Fitting an antibody to an acidic barstar-domain surface

How does a protein grip a surface where carboxylates crowd around a greasy patch? Charged groups give up water reluctantly and need partners in return, while the hydrocarbon beside them needs a close fit. That is the problem posed by this site on a barstar (barnase inhibitor) domain-containing protein from Actinomadura.

The target sequence: MTSLPPWLTVTSDPAPAVVDGHACRTRAAFFREAARALKFPAHFGQNWDAFLDCLRDLDRPALIVVHADELLADEDPRQLAILFEILSEEELPTTLTASPGKLPTLHARLTAVLH

The starting antibody Fv: VH: QVQLQESGPGLVKPSETLSLTCTVSGGSVSESGVRWGWIRQPPGKGLEWIGSINSGGRTYYNPSLKSRVTISVDTSKNQFSLKMNSMTAADTAVYYCARTSRLRRGRGSRRTVDAIAYWGQGTLVTVSS VL: QSALTQPPSVSGAPGQRVAISCTGSSASDDFRDYRHWYQQLPRTAPKLLIYGNSDRPSGVPDRFSGSQSGTSASLVITGLQPEDEADYFCQSYLFLGKSVVFGTGTKVTVL

Here is the predicted structure of the unmutated complex.
């Protein structure tokens, strides 16, 4: 058949799930927004072990966080550390975005939890 | 099924480096979602986890041993390895390689947990002059 | 970092019930706060006996059961048999699941 033009991609990969860090400042809000964006089943248990289990059932999941400087910002830093440990262990493709003025804040939070 | 076999010297002199290799059969060291690990047991004593490595090359080490331990993978040989520097008599033990696997919880549950489901037979390493 | 504490030994007659405690600090956020149990027969490698507090791998008899309450977990053997004479280790994860810790071990003696 025909080759596609270079500007057009056809794929069976799922679209990345998008969450807004502004709506995910707390753990409970993050679980709600992630469950919606990643399409977790209704019986999702709203805890980190259940989050990991649901991720493991997905076909090639990927995540984009906008306003990522606000992600879990109202929680103890250990909550963000748990999230990133899960994402790292599962090798889940993740893109964090923030306005240019917020990048130093985001980098500082990442440095605090990624080691 | 997956099988693990340790190989390496049974005798190491004090201050030298231990090198052990675990050969994996019935599966791949590159398998996503598992960890490959090393555990030791001094004679007559309990189990001590040394460290683990995942398919992406990320390592996890026992903090008490971290400064002298290196775990690596050789995908071309389907092996993973342990190096432990500065061996002393206190390091005399049976050394096991192991695989941490994702196991399904209960009947009808989609939940999983990680547990050390596969163990090698173990190899005794004696540190003596 | 911290060890899981088990009694050094327990004993029972054939047919009896024995229980092994495993006590230690849990993860502060409940992430991966499970207890796993391993049986080590004499001169053999450990074998996974119980995982996720209470689940049995295929081939493990139902006379072996596990539970957890708070910072303590328990392995129970009912209908004790001579072949159950072994060392038993509990295990958990620490530091957000990064580290593995084993219990101090319990020798089960069948009288």
């Amino acid at each position: 058949m025909t080759s596609l033009p270079p500007w057009l991609t056809v794929t069976s990969d799922p679209a990345p799930a998008v969450v807004d860090g502004h709506a995910c400042r707390t753990r409970a809000a993050f679980f709600r927004e992630a469950a919606r964006a990643l399409k977790f089943p209704a019986h999702f248990g709203q805890n980190w072990d259940a989050f990991l289990d649901c991720l493991r059932d997905l076909d090639r999941p990927a995540l984009i966080v906008v306003h990522a400087d606000e992600l879990l910002a109202d929680e103890d830093p250990r909550q963000l550390a748990i999230l990133f440990e899960i994402l790292s262990e599962e090798e889940l493709p993740t893109t964090l975005t923030a306005s240019p003025g917020k990048l130093p804040t985001l980098h500082a939070r990442l440095t605090a939890v990624l080691h | 099924q997956v099988q693990l076999q340790e190989s390496g010297p049974g005798l190491v002199k004090p201050s030298e480096t231990l090198s052990l290799t675990c050969t994996v059969s019935g599966g791949s060291v590159s398998e996503s979602g598992v960890r490959w690990g090393w555990i030791r047991q001094p004679p007559g004593k309990g189990l001590e986890w040394i460290g683990s490595i995942n398919s992406g090359g990320r390592t996890y080490y026992n903090p008490s041993l971290k400064s002298r331990v290196t775990i690596s993978v050789d995908t071309s040989k389907n092996q993973f390895s342990l190096k432990m520097n500065s061996m002393t008599a206190a390091d005399t033990a049976v050394y096991y390689c192991a695989r941490t696997s994702r196991l399904r919880r209960g009947r009808g549950s989609r939940r999983t947990v990680d547990a050390i489901a596969y163990w090698g037979q173990g190899t005794l390493v004696t540190v003596s002059s | 970092q911290s060890a899981l504490t088990q009694p050094p030994s327990v004993s029972g007659a054939p047919g009896q019930r024995v229980a092994i405690s495993c006590t230690g600090s849990s993860a502060s956020d409940d992430f991966r706060d499970y207890r796993h149990w391993y049986q080590q027969l004499p001169r053999t490698a450990p074998k996974l006996l119980i995982y996720g507090n209470s689940d049995r791998p295929s081939g493990v008899p139902d006379r072996f059961s596990g539970s957890q309450s708070g910072t303590s977990a328990s392995l129970v053997i009912t209908g004790l048999q001579p072949e159950d004479e072994a060392d038993y280790f509990c295990q958990s994860y620490l530091f957000l699941g990064k580290s593995v810790v084993f219990g101090t071990g319990t020798k089960v003696t069948v009288l």

Numbering runs sequentially along each chain and follows no antibody scheme. All structures and binding verdicts here come from computation, not experiment.

The site is mostly helical. The target's acids include D49, D53, D57, E85, E89 and E90, with R56 among them and W48, L52, I82 and I86 forming the hydrophobic patch. At the start, the heavy chain supplies mainly salt bridges, while light-chain F31 covers the patch. Each variant is compared with the parent, the best design so far, and its edits are kept only if it becomes the new parent.

1. What happens with heavy-chain R110Y and light-chain D29I? Predicted binding is much weaker. In the parent, R110 in CDR-H3 forms a salt bridge with target D57, and D29 in CDR-L1 rests against target I82. Tyrosine cannot replace that charge pairing, which may explain the loss, but the variant cannot be placed reliably and neither edit is tested alone.

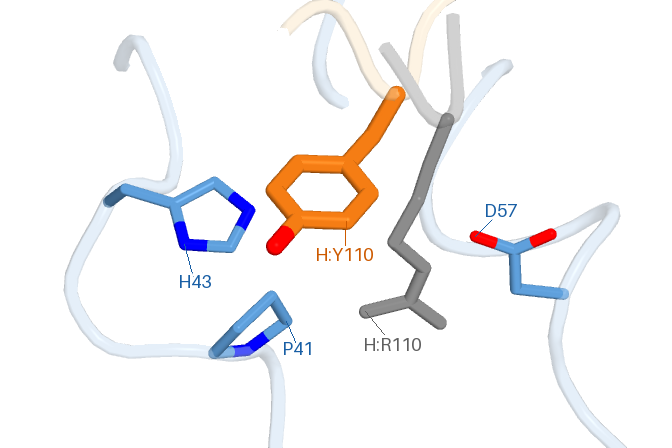
Heavy-chain R110Y overlaid on the parent's pose near target P41, H43 and D57, with the old side chain gray, the new one orange and target residues blue. These views use one predicted model apiece and draw its polar contacts as dashes; the text goes by what most predictions agree on, which may be fewer bonds.

2. How do heavy-chain S55R and light-chain R32W fare? The variant is expected to be a weaker binder. S55 in CDR-H2 has no steady contact to lose. R32 in CDR-L1 pairs with target E89 and hydrogen-bonds through its backbone to D49, though it sits near the target's positive R56. Tryptophan's bulk may be awkward here, but the modelled pose is too uncertain to tell.

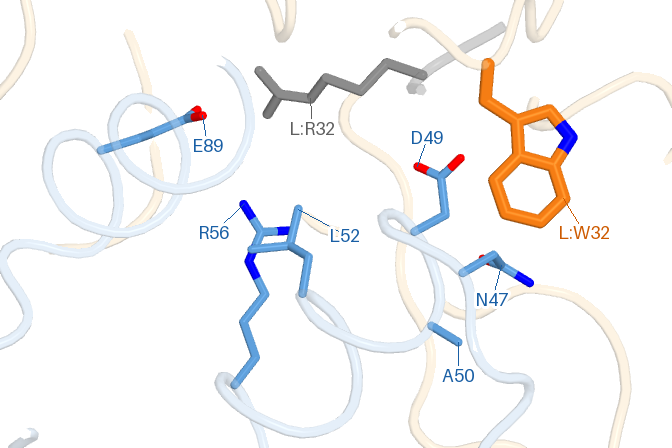
Light-chain R32W overlaid on the parent's pose near target D49, L52, R56 and E89.

3. What does heavy-chain G56R do? The predicted effect is positive, and this becomes the parent. The CDR-H2 glycine only grazes target E91. Arginine lies along that glutamate, forms a salt bridge with it and hydrogen-bonds to the backbone of target S88. A long, positive side chain apparently reaches partners that glycine leaves unused.

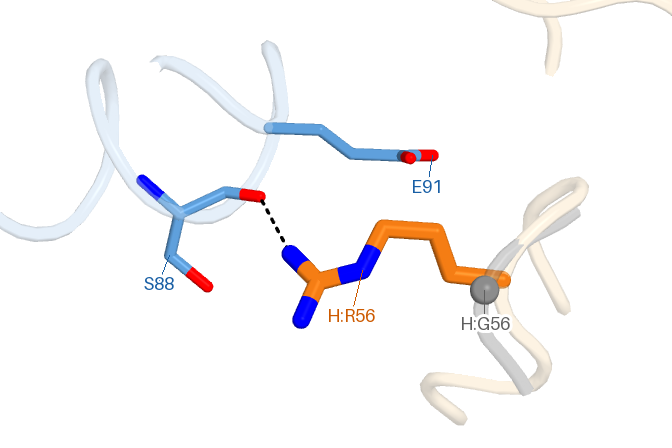
Heavy-chain G56R with target S88 and E91.

4. What comes of light-chain R32Y and L96R? The variant is far inferior by the score. R32 again loses its charge to an aromatic ring, while L96 in CDR-L3 normally nestles against target A81 and I82. Putting a charge on those nonpolar side chains is plausibly costly, although no dependable pose emerges to show it.

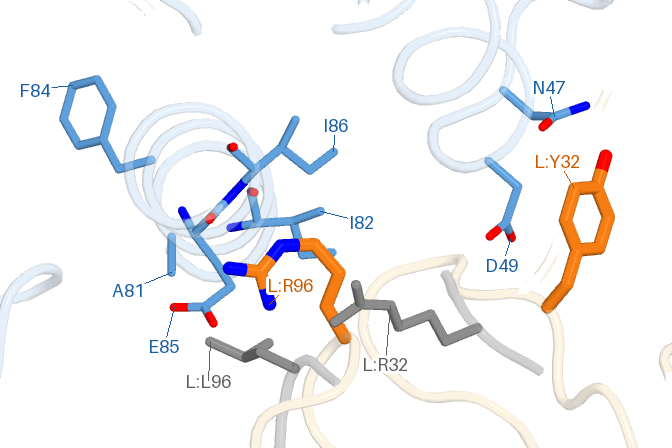
Light-chain R32Y and L96R overlaid on the parent's pose near target D49, A81, I82 and E85.

5. What about heavy-chain T112R and D114S, both in CDR-H3? Predicted binding is much weaker. T112 hydrogen-bonds to target D53 through side chain and backbone, and D114 forms a salt bridge with target R56. The new arrangement is uncertain, but removing an acid and adding a base near that arginine could turn attraction into repulsion.

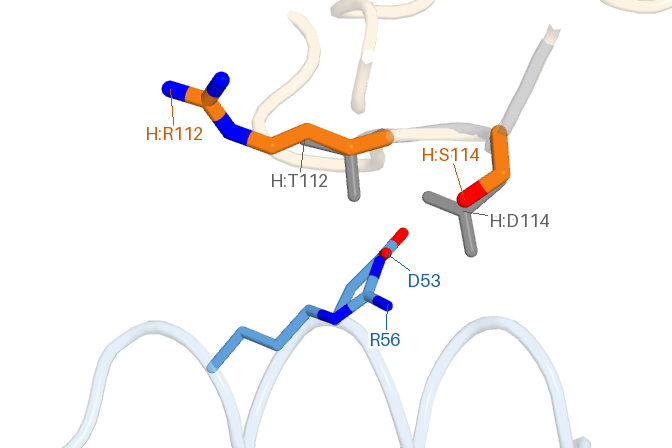
Heavy-chain T112R and D114S overlaid on the parent's pose near target D53 and R56.

6. How does the site take heavy-chain R102W with light-chain Y34W? This is expected to be a far weaker binder. R102 in CDR-H3 lies against target R56, despite their like charges, and pairs with D57. Y34 in CDR-L1 leans on target D49. Two tryptophans remove a salt bridge and may crowd this polar region, though the variant's position is unresolved.

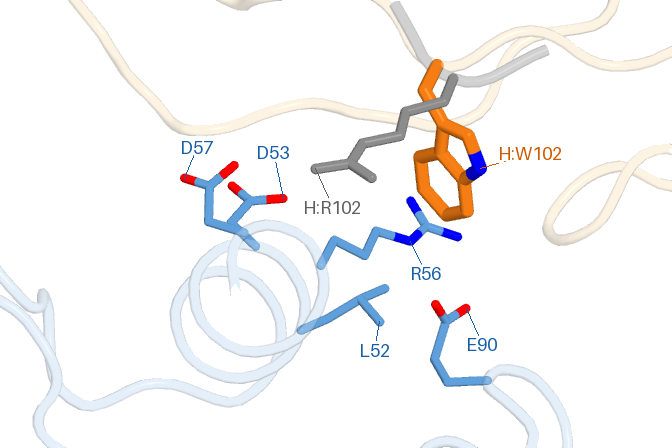
Heavy-chain R102W overlaid on the parent's pose near target D53, R56, D57 and E90.

7. What follows from heavy-chain G33K and light-chain K98F? Predicted binding is stronger, and both edits enter the parent. The CDR-H1 glycine just brushes target R56, whereas lysine hydrogen-bonds to the backbone of E90 and touches E91. In CDR-L3, K98 rests on target E85 without a salt bridge, and phenylalanine extends the contact to L52 and E89. Elsewhere, heavy-chain R110 gains a salt bridge to target D59, and light-chain R32 gains one to D53. This comparison cannot divide the credit.

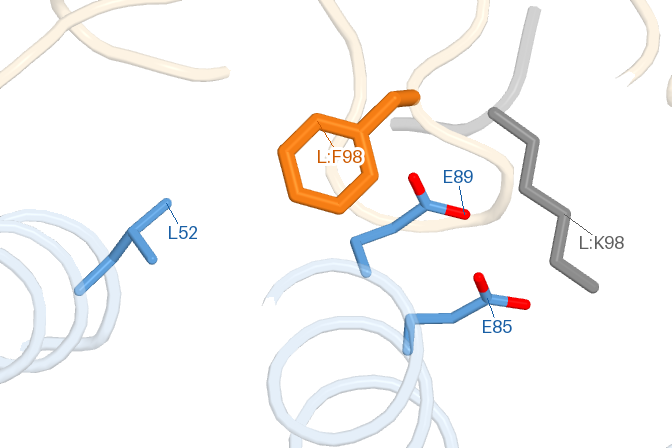
Light-chain K98F with target L52, E85 and E89.

8. Does light-chain F95I change anything? The variant is inferior by the score. In the current parent, F95 in CDR-L3 spans target W48, D49, I82 and I86. Isoleucine keeps the first three but loses I86, suggesting that a smaller, branched side chain cannot cover the patch as the ring does.

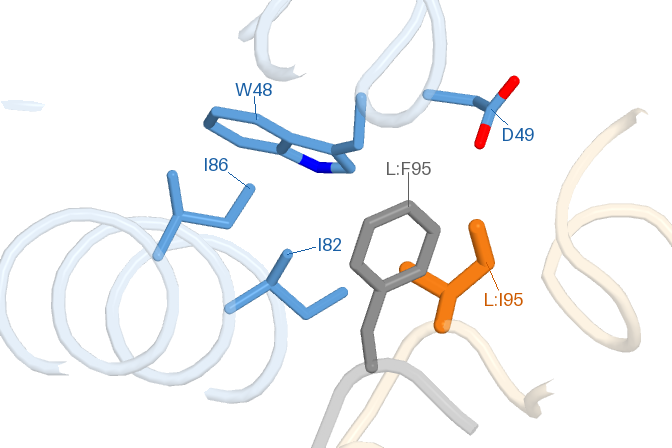
Light-chain F95I with target W48, D49, I82 and I86.

9. Where do heavy-chain R58S and light-chain D29Y lead? The predicted effect is strongly negative. Serine in CDR-H2 trades a salt bridge with target E85 for a hydrogen bond to S88. D29, by now pairing with target R27 and contacting W48 and Q79, becomes a tyrosine with no steady partner. Heavy-chain R56 also loses its salt bridge to target E91. New hydrogen bonds from CDR-H2 seem poor compensation for the lost charge pairs.

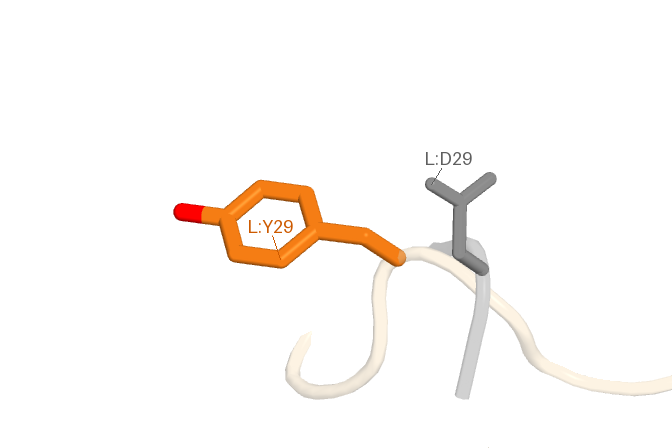
Light-chain D29Y, with the old binder overlaid on the new pose and no target residue close enough to draw.

10. And heavy-chain S109T with light-chain R32S? The variant is superior by the score and takes over as parent. Threonine in CDR-H3 keeps serine's hydrogen bond to target D57. Light-chain S32 hydrogen-bonds to target D49, giving up arginine's salt bridges to D49 and D53 but also its proximity to the target's R56. Heavy-chain T112 gains a hydrogen bond to that arginine, and light-chain F98 shifts from target L52 to I86. Relief of repulsion and crowding may help, which would fit the earlier aromatics at position 32, but every edit there has had a companion.

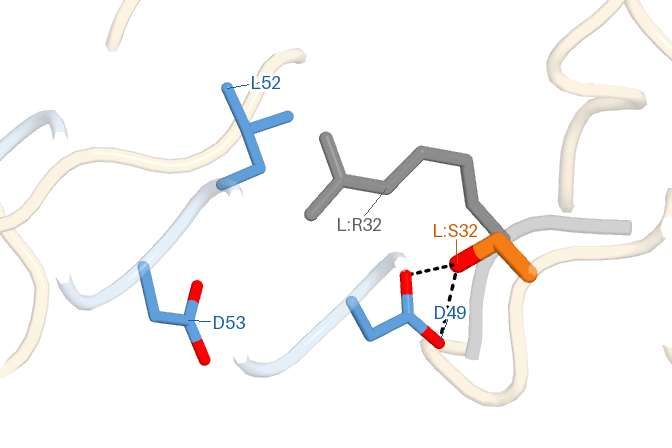
Light-chain R32S with target D49, L52 and D53.

11. What is the effect of heavy-chain R35K and light-chain F95L? Predicted binding is weaker. Lysine in CDR-H1 preserves the salt bridge to target E89, although heavy-chain N54 loses its hydrogen bond to that residue. Leucine holds target W48 and I82 but lets go of D49 and I86. Either the thinner packing or the disturbed polar network could contribute.

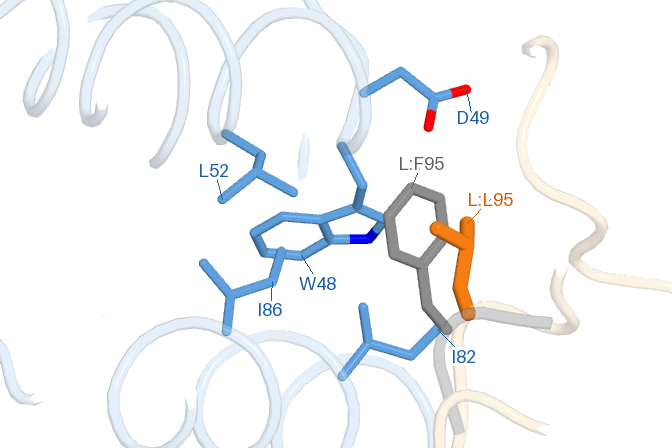
Light-chain F95L with target W48, D49, L52, I82 and I86.

12. What if light-chain F95L comes with heavy-chain R56N instead? The variant is expected to bind much more weakly. Asparagine loses arginine's hydrogen bond to the target's S88 backbone and finds no replacement. Leucine now touches only target W48, and light-chain F98 slips off I86. The steeper drop fits a need for reach at heavy-chain position 56, though the patch is also less well covered.

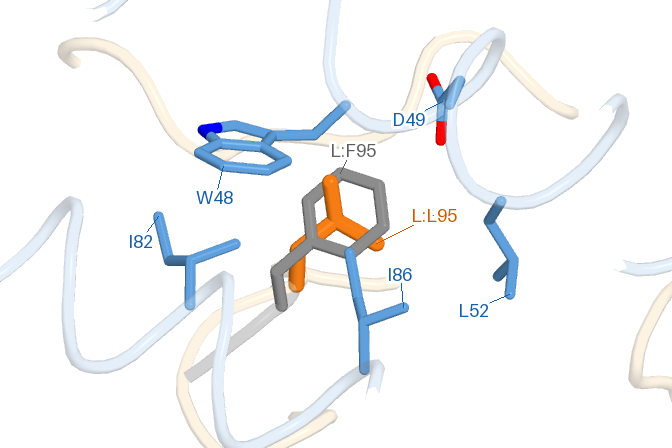
Light-chain F95L beside target W48, D49, L52, I82 and I86.

13. How do heavy-chain D114I and light-chain Y34H compare with the parent? The predicted effect is negative. Isoleucine touches target R56 and E89 but cannot reproduce aspartate's salt bridge to R56, and heavy-chain R102 and T112 lose contacts with that arginine too. The shorter histidine stays against target D49 but drops tyrosine's packing and hydrogen bond with D53. Both edits remove a polar pairing, so both may matter.

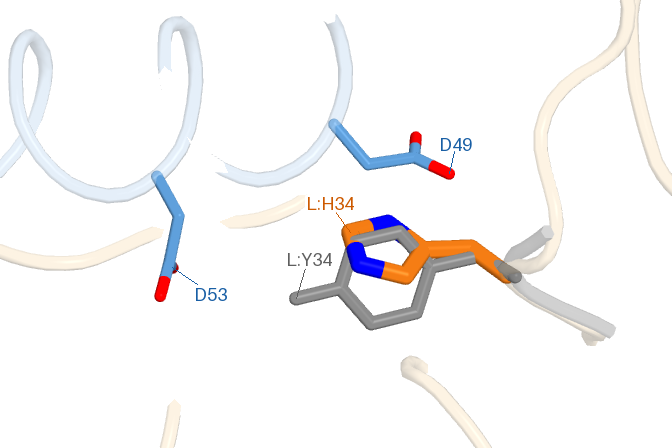
Light-chain Y34H with target D49 and D53.

14. What does light-chain F95I do in this newer parent? It is again expected to be a weaker binder. Isoleucine retains target W48 and I86 while losing D49 and I82. Light-chain L96 also leaves target R78, and F98 leaves I86, hinting that the ring at 95 helps seat its whole loop.

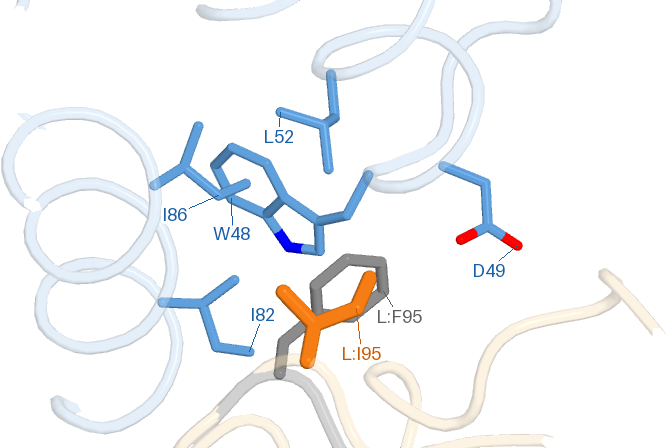
Light-chain F95I beside target W48, D49, L52, I82 and I86.

15. What results from heavy-chain R58K and light-chain D29G? Predicted binding is about the same, so the parent stays. Lysine keeps the salt bridge to target E85 but not arginine's contact with H115. Glycine loses the hydrogen bond to target Q79 and only skims R27 and W48. Set against variant 9, this suggests that charge at heavy-chain 58 matters, that bulk at light-chain 29 hurts, or both.

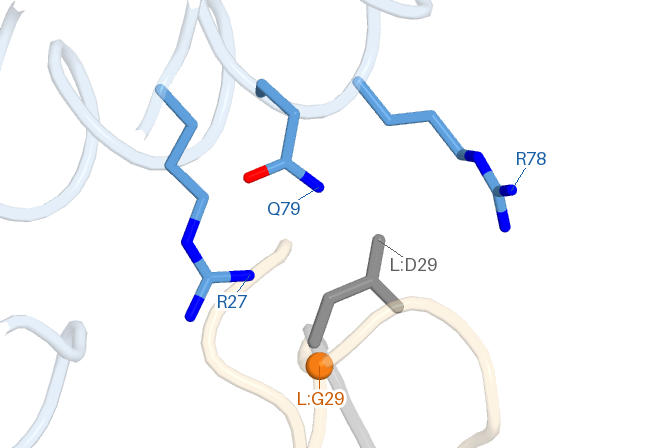
Light-chain D29G with target R27, R78 and Q79.

16. What does light-chain F98K, restoring the original lysine, do? Predicted binding is far weaker. Phenylalanine lies across target E85, I86 and E89, whereas lysine makes no lasting contact despite the nearby acids. Light-chain D30 also loses its salt bridge to target R78, and S32 its hydrogen bond to D49. This single edit supports the ring's value, probably as a cover for I86 and the glutamates' hydrocarbon stems.

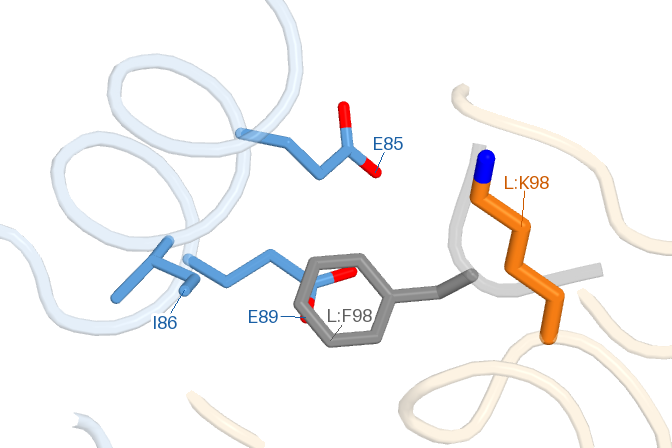
Light-chain F98K with target E85, I86 and E89.

The best design is variant 10, carrying heavy-chain G33K, G56R and S109T and light-chain R32S and K98F. It is predicted to bind far more strongly than the start, with a confidently modelled interface.

Its sequence: VH: QVQLQESGPGLVKPSETLSLTCTVSGGSVSESKVRWGWIRQPPGKGLEWIGSINSRGRTYYNPSLKSRVTISVDTSKNQFSLKMNSMTAADTAVYYCARTSRLRRGRGTRRTVDAIAYWGQGTLVTVSS VL: QSALTQPPSVSGAPGQRVAISCTGSSASDDFSDYRHWYQQLPRTAPKLLIYGNSDRPSGVPDRFSGSQSGTSASLVITGLQPEDEADYFCQSYLFLGFSVVFGTGTKVTVL

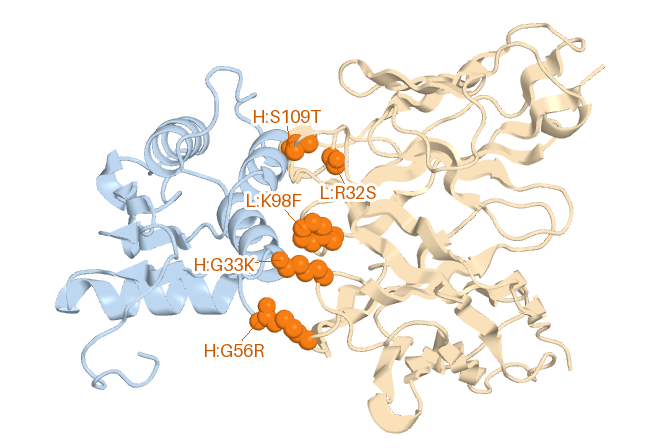
The final complex, with the target pale blue, the binder pale orange and side chains that differ from the start as orange spheres.

For the hydrophobic patch, the predictions favor phenylalanines at light-chain 95 and 98, with nonpolar L96 beside them, together covering target W48, A81, I82 and I86. These CDR-L3 residues have the clearest support from single edits at 95 and 98, where smaller aliphatics and lysine, respectively, fare worse.

Around the patch, the favored design meets acids with long, positive side chains: heavy-chain R35 at target E89, R58 (or perhaps lysine) at E85, R102 at E90, and R105, R110 and R111 at D53, D59 and D57. Heavy-chain R56 reaches the target's S88 backbone. The target's own R56 calls for polar and acidic partners, supplied by heavy-chain T112 and D114, while light-chain S32 and Y34 hydrogen-bond to target D49 and D53.

The predictions discourage trading heavy-chain salt bridges for neutral side chains, adding bulk at light-chain 29 or 32, and placing charge against the hydrophobic patch. Most of these cautions rest on paired edits, so they are less certain than the preference for the two rings.